# Side-chain swaps in a nanobody against a BrnT family toxin

The target was a BrnT family toxin from Hyphomicrobiales.

Target sequence: MQHKYTWDEPKRVSNIEKHGIDFQDAVEVFSDPDALSFRSSAEHNEDRYLTIGRCNGRVITVVFTWRDEAIRLISARAARKEERQRYGP

Starting nanobody, numbered sequentially along the chain: QVQLVESGGGLVQAGGSLRLSCTASGRIFKILIMAWFRQAPGKEREFLATVTWNAGDTYYMDSVKGRFTISRDKGKNTVYLQMDSLKPEDTAVYYCTALIAGNGGKLYWGQGTQVTVSS

Modelled complex:
């Protein structure tokens, strides 16, 4: 039960290149007392969820799913305008 | 510290129903998402259904969709799994899990409750 967050390592690397956010840092959103979680678009084959929260002083969105008894990170990016409005000030 | 406690398991005949409950207790800052899993003998733990806490968005695996209903009572920090039209292949230990914010964000698991469906 040691690793409650998992990810695909190549995806972690590409997420840094594309979004400038390391999954290792992105998990900080789950510590944010003001974080909010929503279900993502139903267009995907898998159950996917968004958590909007702070990481390193900025509001980001982490996309994840349930996999292997853990929270599997799929992507992490800057929060969109609509998502920031839901998060609040 | 936070504790998840499942209840409502038992022995039921095929075609019957059970309602499982899972209550989070202790110093709970904010529940983000809760889910139900199950583990049949000799098999890996299987995800079943989830609910997001604030929005109430739900998702179900195809194997239980239409027969199982996940719901939550925010005031009681409780998630439920209503299980209808039970089949012998639903026999398993049922676990709840919760992602709870605060102090590093933690994923909590209950001890499990046995559901046995006889033919």

All structures and binding effects described here were computed, not measured.

## F29S, G105A and K106R

In the nanobody's CDR3, the G105 backbone hydrogen-bonded to target Y5 and S31, and K106 grazed target K4 and Y5. F29 in CDR1 had no consistent partner. With F29S, G105A and K106R, the design was predicted to bind worse than the start, which remained the working design.

A105 kept the backbone bonds and leaned on target F30, while binder L32 lost its contact with that ring. S29 and R106 made no lasting contact. The added methyl may have disturbed packing around target F30, though its effect was not isolated.

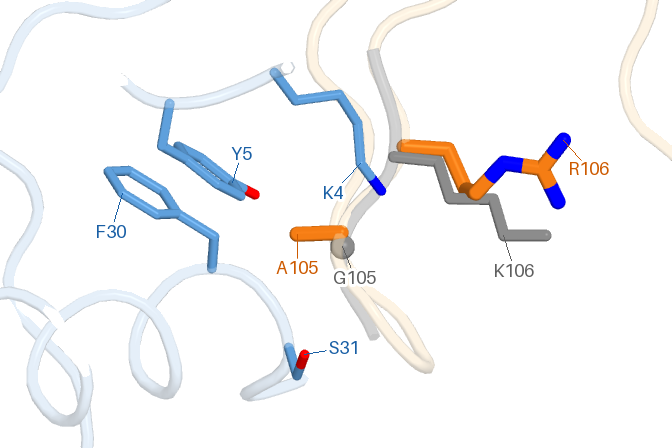
G105A and K106R beside target K4, Y5, F30 and S31, with old side chains gray, new ones orange and target residues blue. Each close-up shows one of several predicted models, with close polar atoms joined by dashes; some don't hold up in repeat predictions, and the text doesn't count them.

## T52D and L107E

These swaps put acids in place of CDR2's T52, which lay against target S37, F38 and Y49, and CDR3's L107, which touched target K4 and W66. Predicted binding was far weaker, and the nanobody could not be placed reliably. Either carboxylate may have been costly to bury beside aromatic rings.

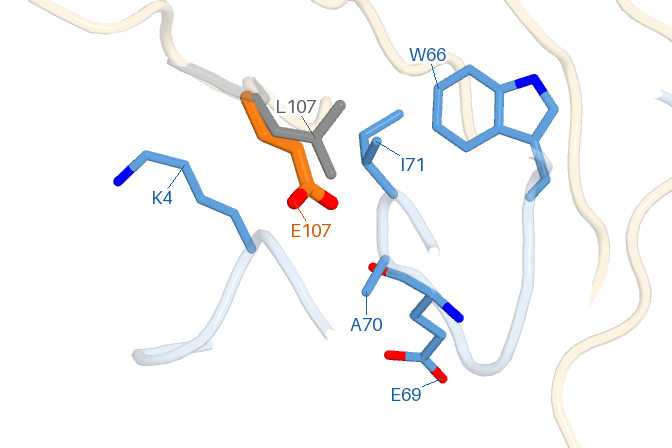
L107E, laid onto the earlier design's pose, with target K4, W66, E69, A70 and I71.

## T58E and G105V

T58E changed a CDR2 residue that only brushed target R39, and G105V replaced the glycine bonded to target Y5 and S31. The predicted effect was strongly negative. No dependable binding geometry emerged, but a branched side chain plausibly did not fit where the CDR3 backbone ran close to the target.

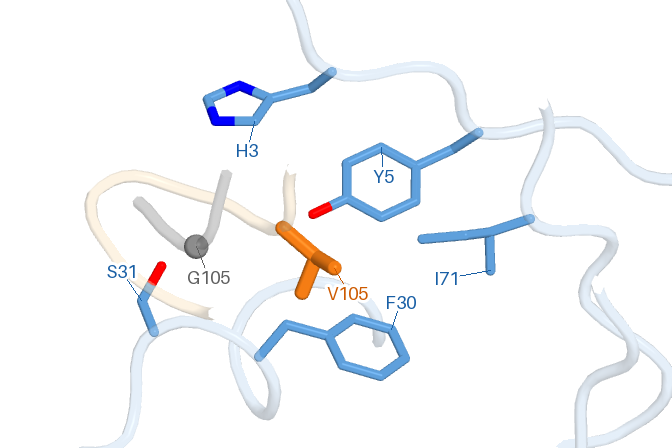
G105V with target Y5, F30, S31 and I71.

## T58Q and G105Y

The same binder positions, T58 near target R39 and G105 against target Y5 and S31, became glutamine and tyrosine. This design was predicted to bind much worse, with its placement uncertain. Charge at 58 could not explain both this result and the previous one, so crowding at 105 was the simpler inference.

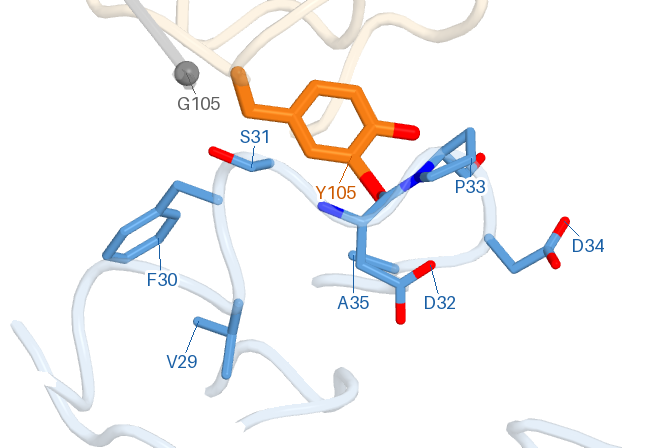
G105Y with target residues V29 through A35.

## F29A and G104F

F29A trimmed a binder side chain with no regular target contact. G104F added a ring to a CDR3 glycine whose backbone bonded to target S31. Predicted binding was essentially unchanged, and the swaps were not kept.

F104 rested on target V27 and E28, and its backbone took over the bonds to target Y5 and S31 from binder G105. Binder G102 and G105 now bonded to the backbone of target F30. The loop seemed to have traded one arrangement for a comparable one.

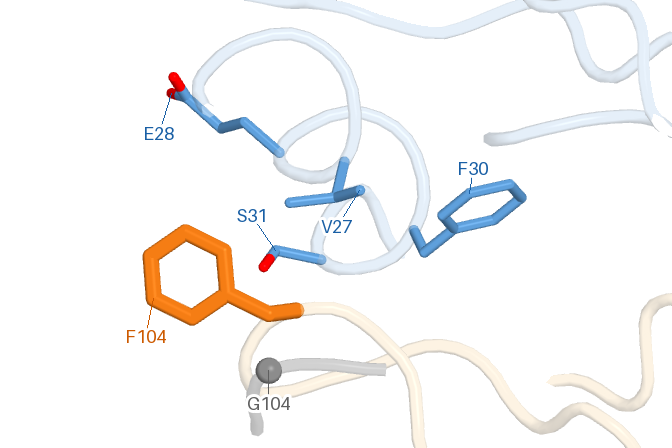
G104F with target V27, E28, F30 and S31.

## T52V and G102H

T52V exchanged a hydroxyl for a methyl next to target S37, F38 and Y49, while G102H altered a CDR3 residue skimming target F30 and S31. Together they were predicted to weaken binding.

V52 kept the threonine's neighbours and added target R39, and H102 only grazed target F30. The contacts did not explain the decline, although the hydroxyl at 52 may have mattered.

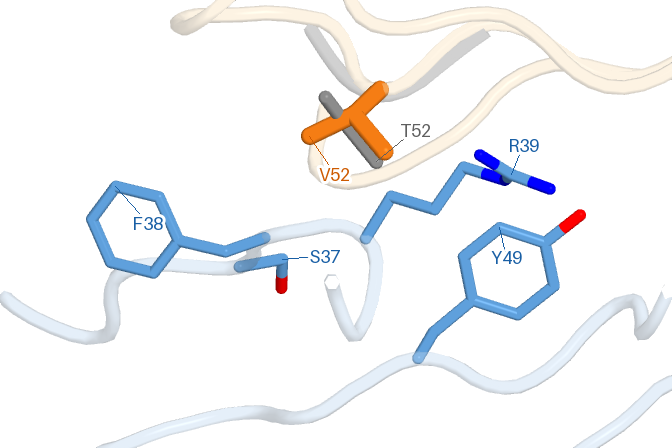
T52V with target S37, F38, R39 and Y49.

## D57N and L107D

D57 in CDR2 lay against target R39 and hydrogen-bonded to its backbone, and binder L107 touched target K4 and W66. Swapping them to asparagine and aspartate, respectively, made predicted binding much weaker, with no trustworthy model of the complex. As with L107E, an acid probably suited the surface around target W66 poorly, though losing the charge beside target R39 could also have contributed.

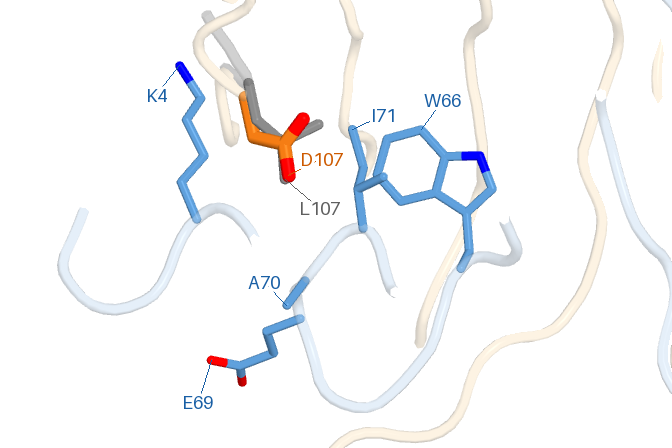
L107D with target K4, W66, E69, A70 and I71.

## N54G, D57G and G102S

Glycines replaced CDR2's N54 and D57, which contacted target L36 and R39 respectively, and serine replaced binder G102 near target F30 and S31. The design was predicted to bind far worse and had no well-defined position on the target. The glycines may have both removed useful contacts and loosened CDR2.

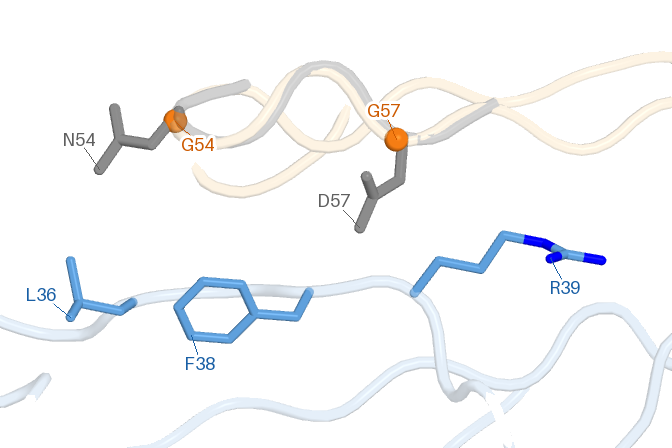
D57G and N54G with target L36, F38 and R39.

## A101N and G102Y

A101N and G102Y changed CDR3 residues at the fringe of the interface, where A101 brushed target F30 and D32, and G102 target F30 and S31. The predicted effect was positive, and this became the working design.

N101 sat against target S31 and hydrogen-bonded to its backbone, whereas Y102 found no stable partner. Binder L99 gained contact with target Y5, L107 with target I71, and K30 a bond to the target P33 backbone, though G104 lost its bond to target S31. The asparagine's amide may have anchored the loop, but neither swap was tried alone.

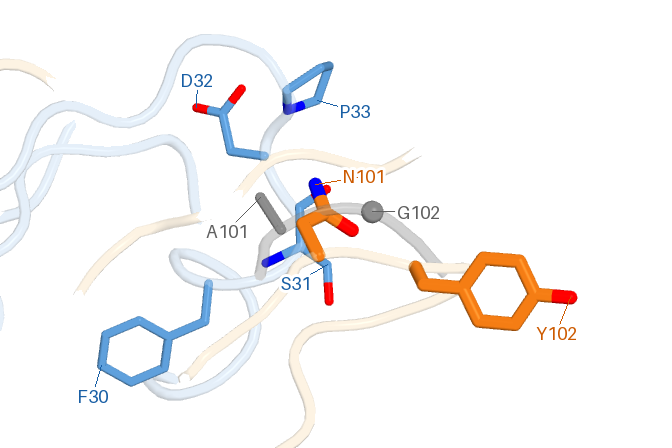
A101N and G102Y with target F30, S31, D32 and P33.

## T50L and K106Y

CDR2's T50 nestled against target Y49 and W66 and hydrogen-bonded to the latter, while binder K106 scarcely reached target Y5. T50L with K106Y was predicted to weaken binding greatly, leaving no reliable arrangement to inspect. Leucine is larger than threonine and lacks its hydroxyl, so it may have crowded the rings while forfeiting the bond.

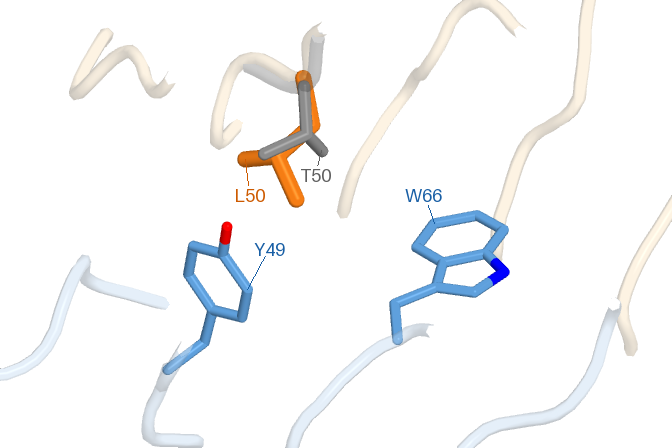
T50L with target Y49 and W66.

## Y59S and K106D

Y59S removed a CDR2 ring that spanned target R39, E46, D47 and Y49. K106D reversed the charge of the lysine near target Y5. Predicted binding was stronger, and both swaps entered the working design.

S59 hydrogen-bonded to target D47 and Y49, and D106 formed a salt bridge with target K4. Binder F37 gained contact with target E69, while hydrogen bonds were lost from K30 to target P33 and from N101 and G105 to target S31. Offering the target's lysine an opposite charge was a plausible benefit, though inseparable here from the serine's effect.

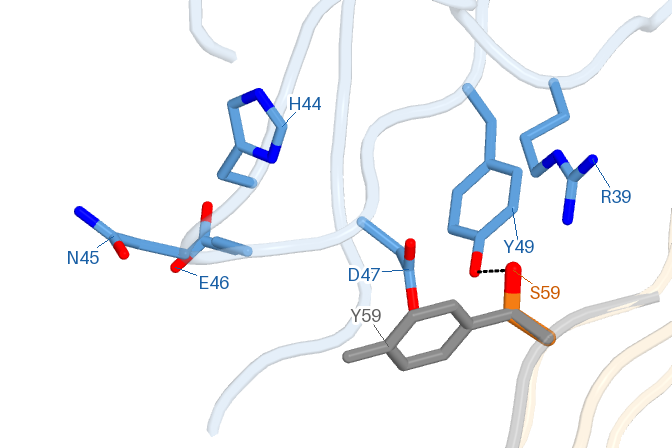
Y59S with target R39, E46, D47 and Y49.

## S59Q and N101Y

Binder S59, bonded to target D47 and Y49, became glutamine. N101, which now touched target S31 and bonded to the target D32 backbone, became tyrosine. The result was predicted to bind much worse than the working design.

Q59 bonded instead to target R39 and the E46 backbone. Y101 lay on target S31 and P33 without a hydrogen bond, although binder G105 regained its bond to target S31. The longer side chains may have overshot polar partners that the shorter ones fitted.

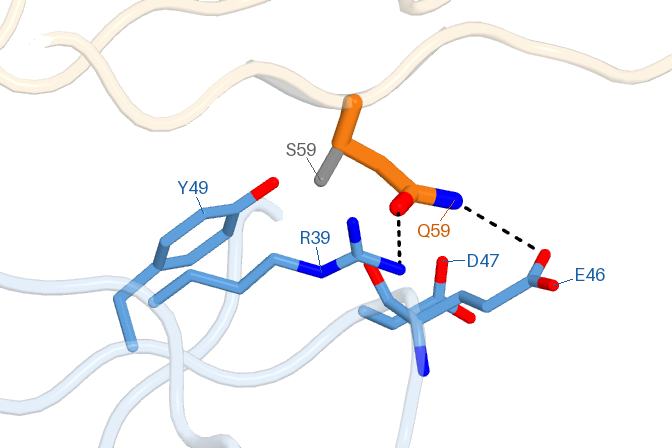
S59Q with target R39, E46, D47 and Y49.

## F29I, T58I and S59Y

Isoleucines replaced binder F29, still without a regular partner, and T58, whose backbone bonded to target R39. S59, bonded to target D47 and Y49, reverted to tyrosine. These swaps were predicted to strengthen binding, and all were carried forward.

I29 reached target P33, I58 kept the backbone bond, and Y59 again covered target R39, E46, D47 and Y49. Binder K30 settled against target P33 and D34, N101 moved its bond from target D32 back to S31, and F37 left target E69. Closer CDR1 packing may have helped, but the combined change could not show whether tyrosine or serine was preferable at 59.

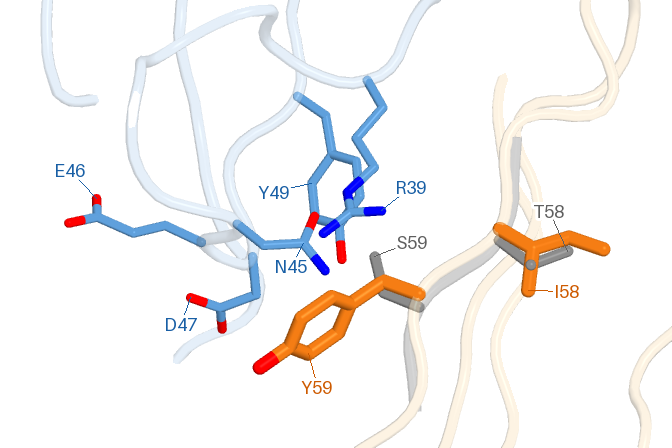
S59Y and T58I with target R39, N45, E46, D47 and Y49.

## Y59D and L107M

Y59D replaced the ring lying across target R39, E46, D47 and Y49, and L107M the leucine resting on target W66 and I71. The predicted effect was large and negative.

D59 made a salt bridge with target R39 and a hydrogen bond to target Y49, but sat near the like charge of target D47, and binder I58 lost its backbone bond. M107 touched target W66, E69 and A70 but no longer I71. Charge repulsion, a poorer hydrophobic fit or both could have been responsible.

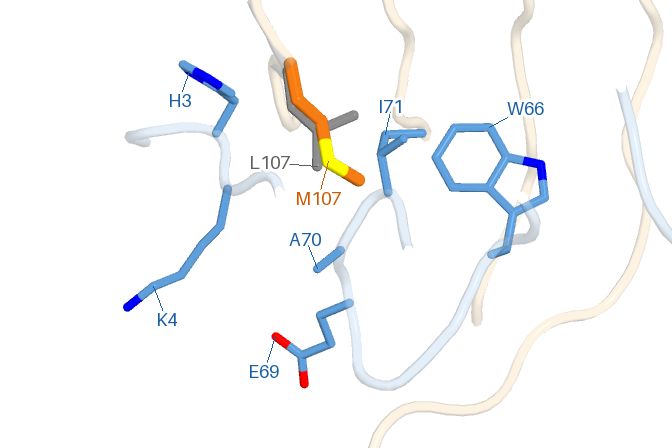
L107M with target K4, W66, E69, A70 and I71.

## K30P, I58R and T97V

CDR1's K30 ran along target P33, D34 and A35, bonding to the A35 backbone. The binder's I58 backbone bonded to target R39, and CDR3's T97 touched target W66. With K30P, I58R and T97V, predicted binding was far weaker.

P30 only skimmed target P33, while R58 and V97 kept their predecessors' contacts. Binder I29 lost target P33, and I33 and T50 lost their packing against target W66, although CDR3 gained hydrogen bonds. Proline probably undid CDR1's hold, but the other swaps may have shared the cost.

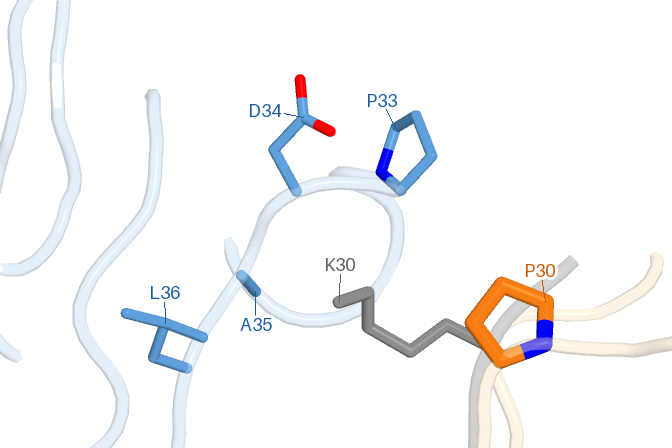
K30P with target P33, D34, A35 and L36.

## L99Q and N101D

L99Q put an amide in place of a CDR3 leucine seated among target Y5, F30 and I71. N101D changed the asparagine bonded to the target S31 backbone. The pair was predicted to weaken binding sharply.

Q99 stayed against target F30 and I71 and hydrogen-bonded to target Y5. D101 touched target S31 without the bond, and binder K30 lost target P33 and D34, though G104 regained its bond to target S31. Glutamine likely suited this hydrophobic patch poorly, and aspartate's charged side chain cannot donate a hydrogen bond as asparagine's can.

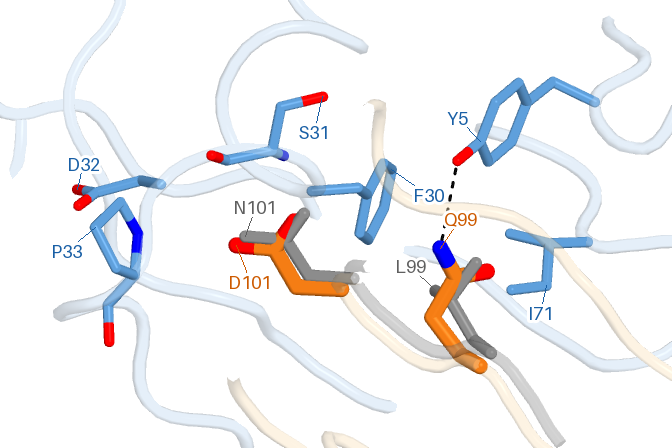
L99Q and N101D with target Y5, F30, S31, D32, P33 and I71.

## F29I, T58I, A101N, G102Y and K106D together

The best design overall was the working design formed by F29I, T58I and S59Y. It also carried A101N, G102Y and K106D, and was predicted to bind far better than the start, with a confidently modelled interface.

Final sequence: QVQLVESGGGLVQAGGSLRLSCTASGRIIKILIMAWFRQAPGKEREFLATVTWNAGDIYYMDSVKGRFTISRDKGKNTVYLQMDSLKPEDTAVYYCTALINYNGGDLYWGQGTQVTVSS

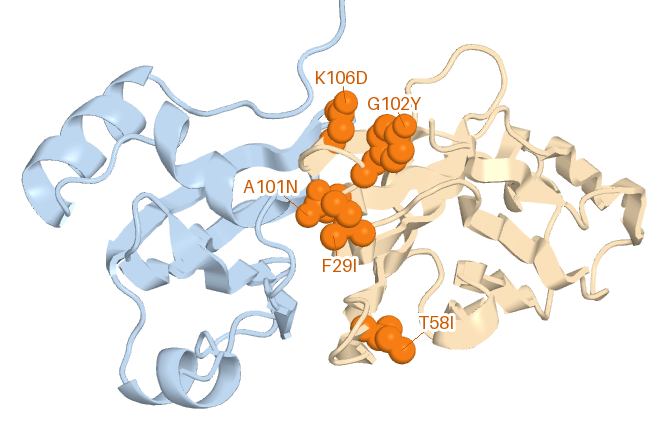
The whole final complex, with the target pale blue, the binder pale orange and side chains that differ from the start as orange spheres.

## What the target wanted from a binder

The predictions favored a largely hydrophobic core around target W66, built from binder I33, A35, F37, F47, T50, T97 and L107, with L32 and L99 covering target F30. Leucine was preferred at binder positions 99 and 107, threonine with its small size and hydroxyl at 50 and 52, and glycine at 105.

Around that core, they favored matched polar groups: binder D57 at target R39, D106 at target K4, R45 at target E69, and the N101 amide at the target S31 backbone. Binder I29 and K30 held the target's P33 to A35 loop, and position 59 accommodated tyrosine or serine.

Predicted binding was weaker in designs with acids at binder positions 52, 59, 101 or 107, glutamine at 59 or 99, tyrosine at 101, methionine at 107, added bulk at 50 or 105, proline at 30, or loss of D57. Because swaps always came in groups, these preferences for single positions remained inferences.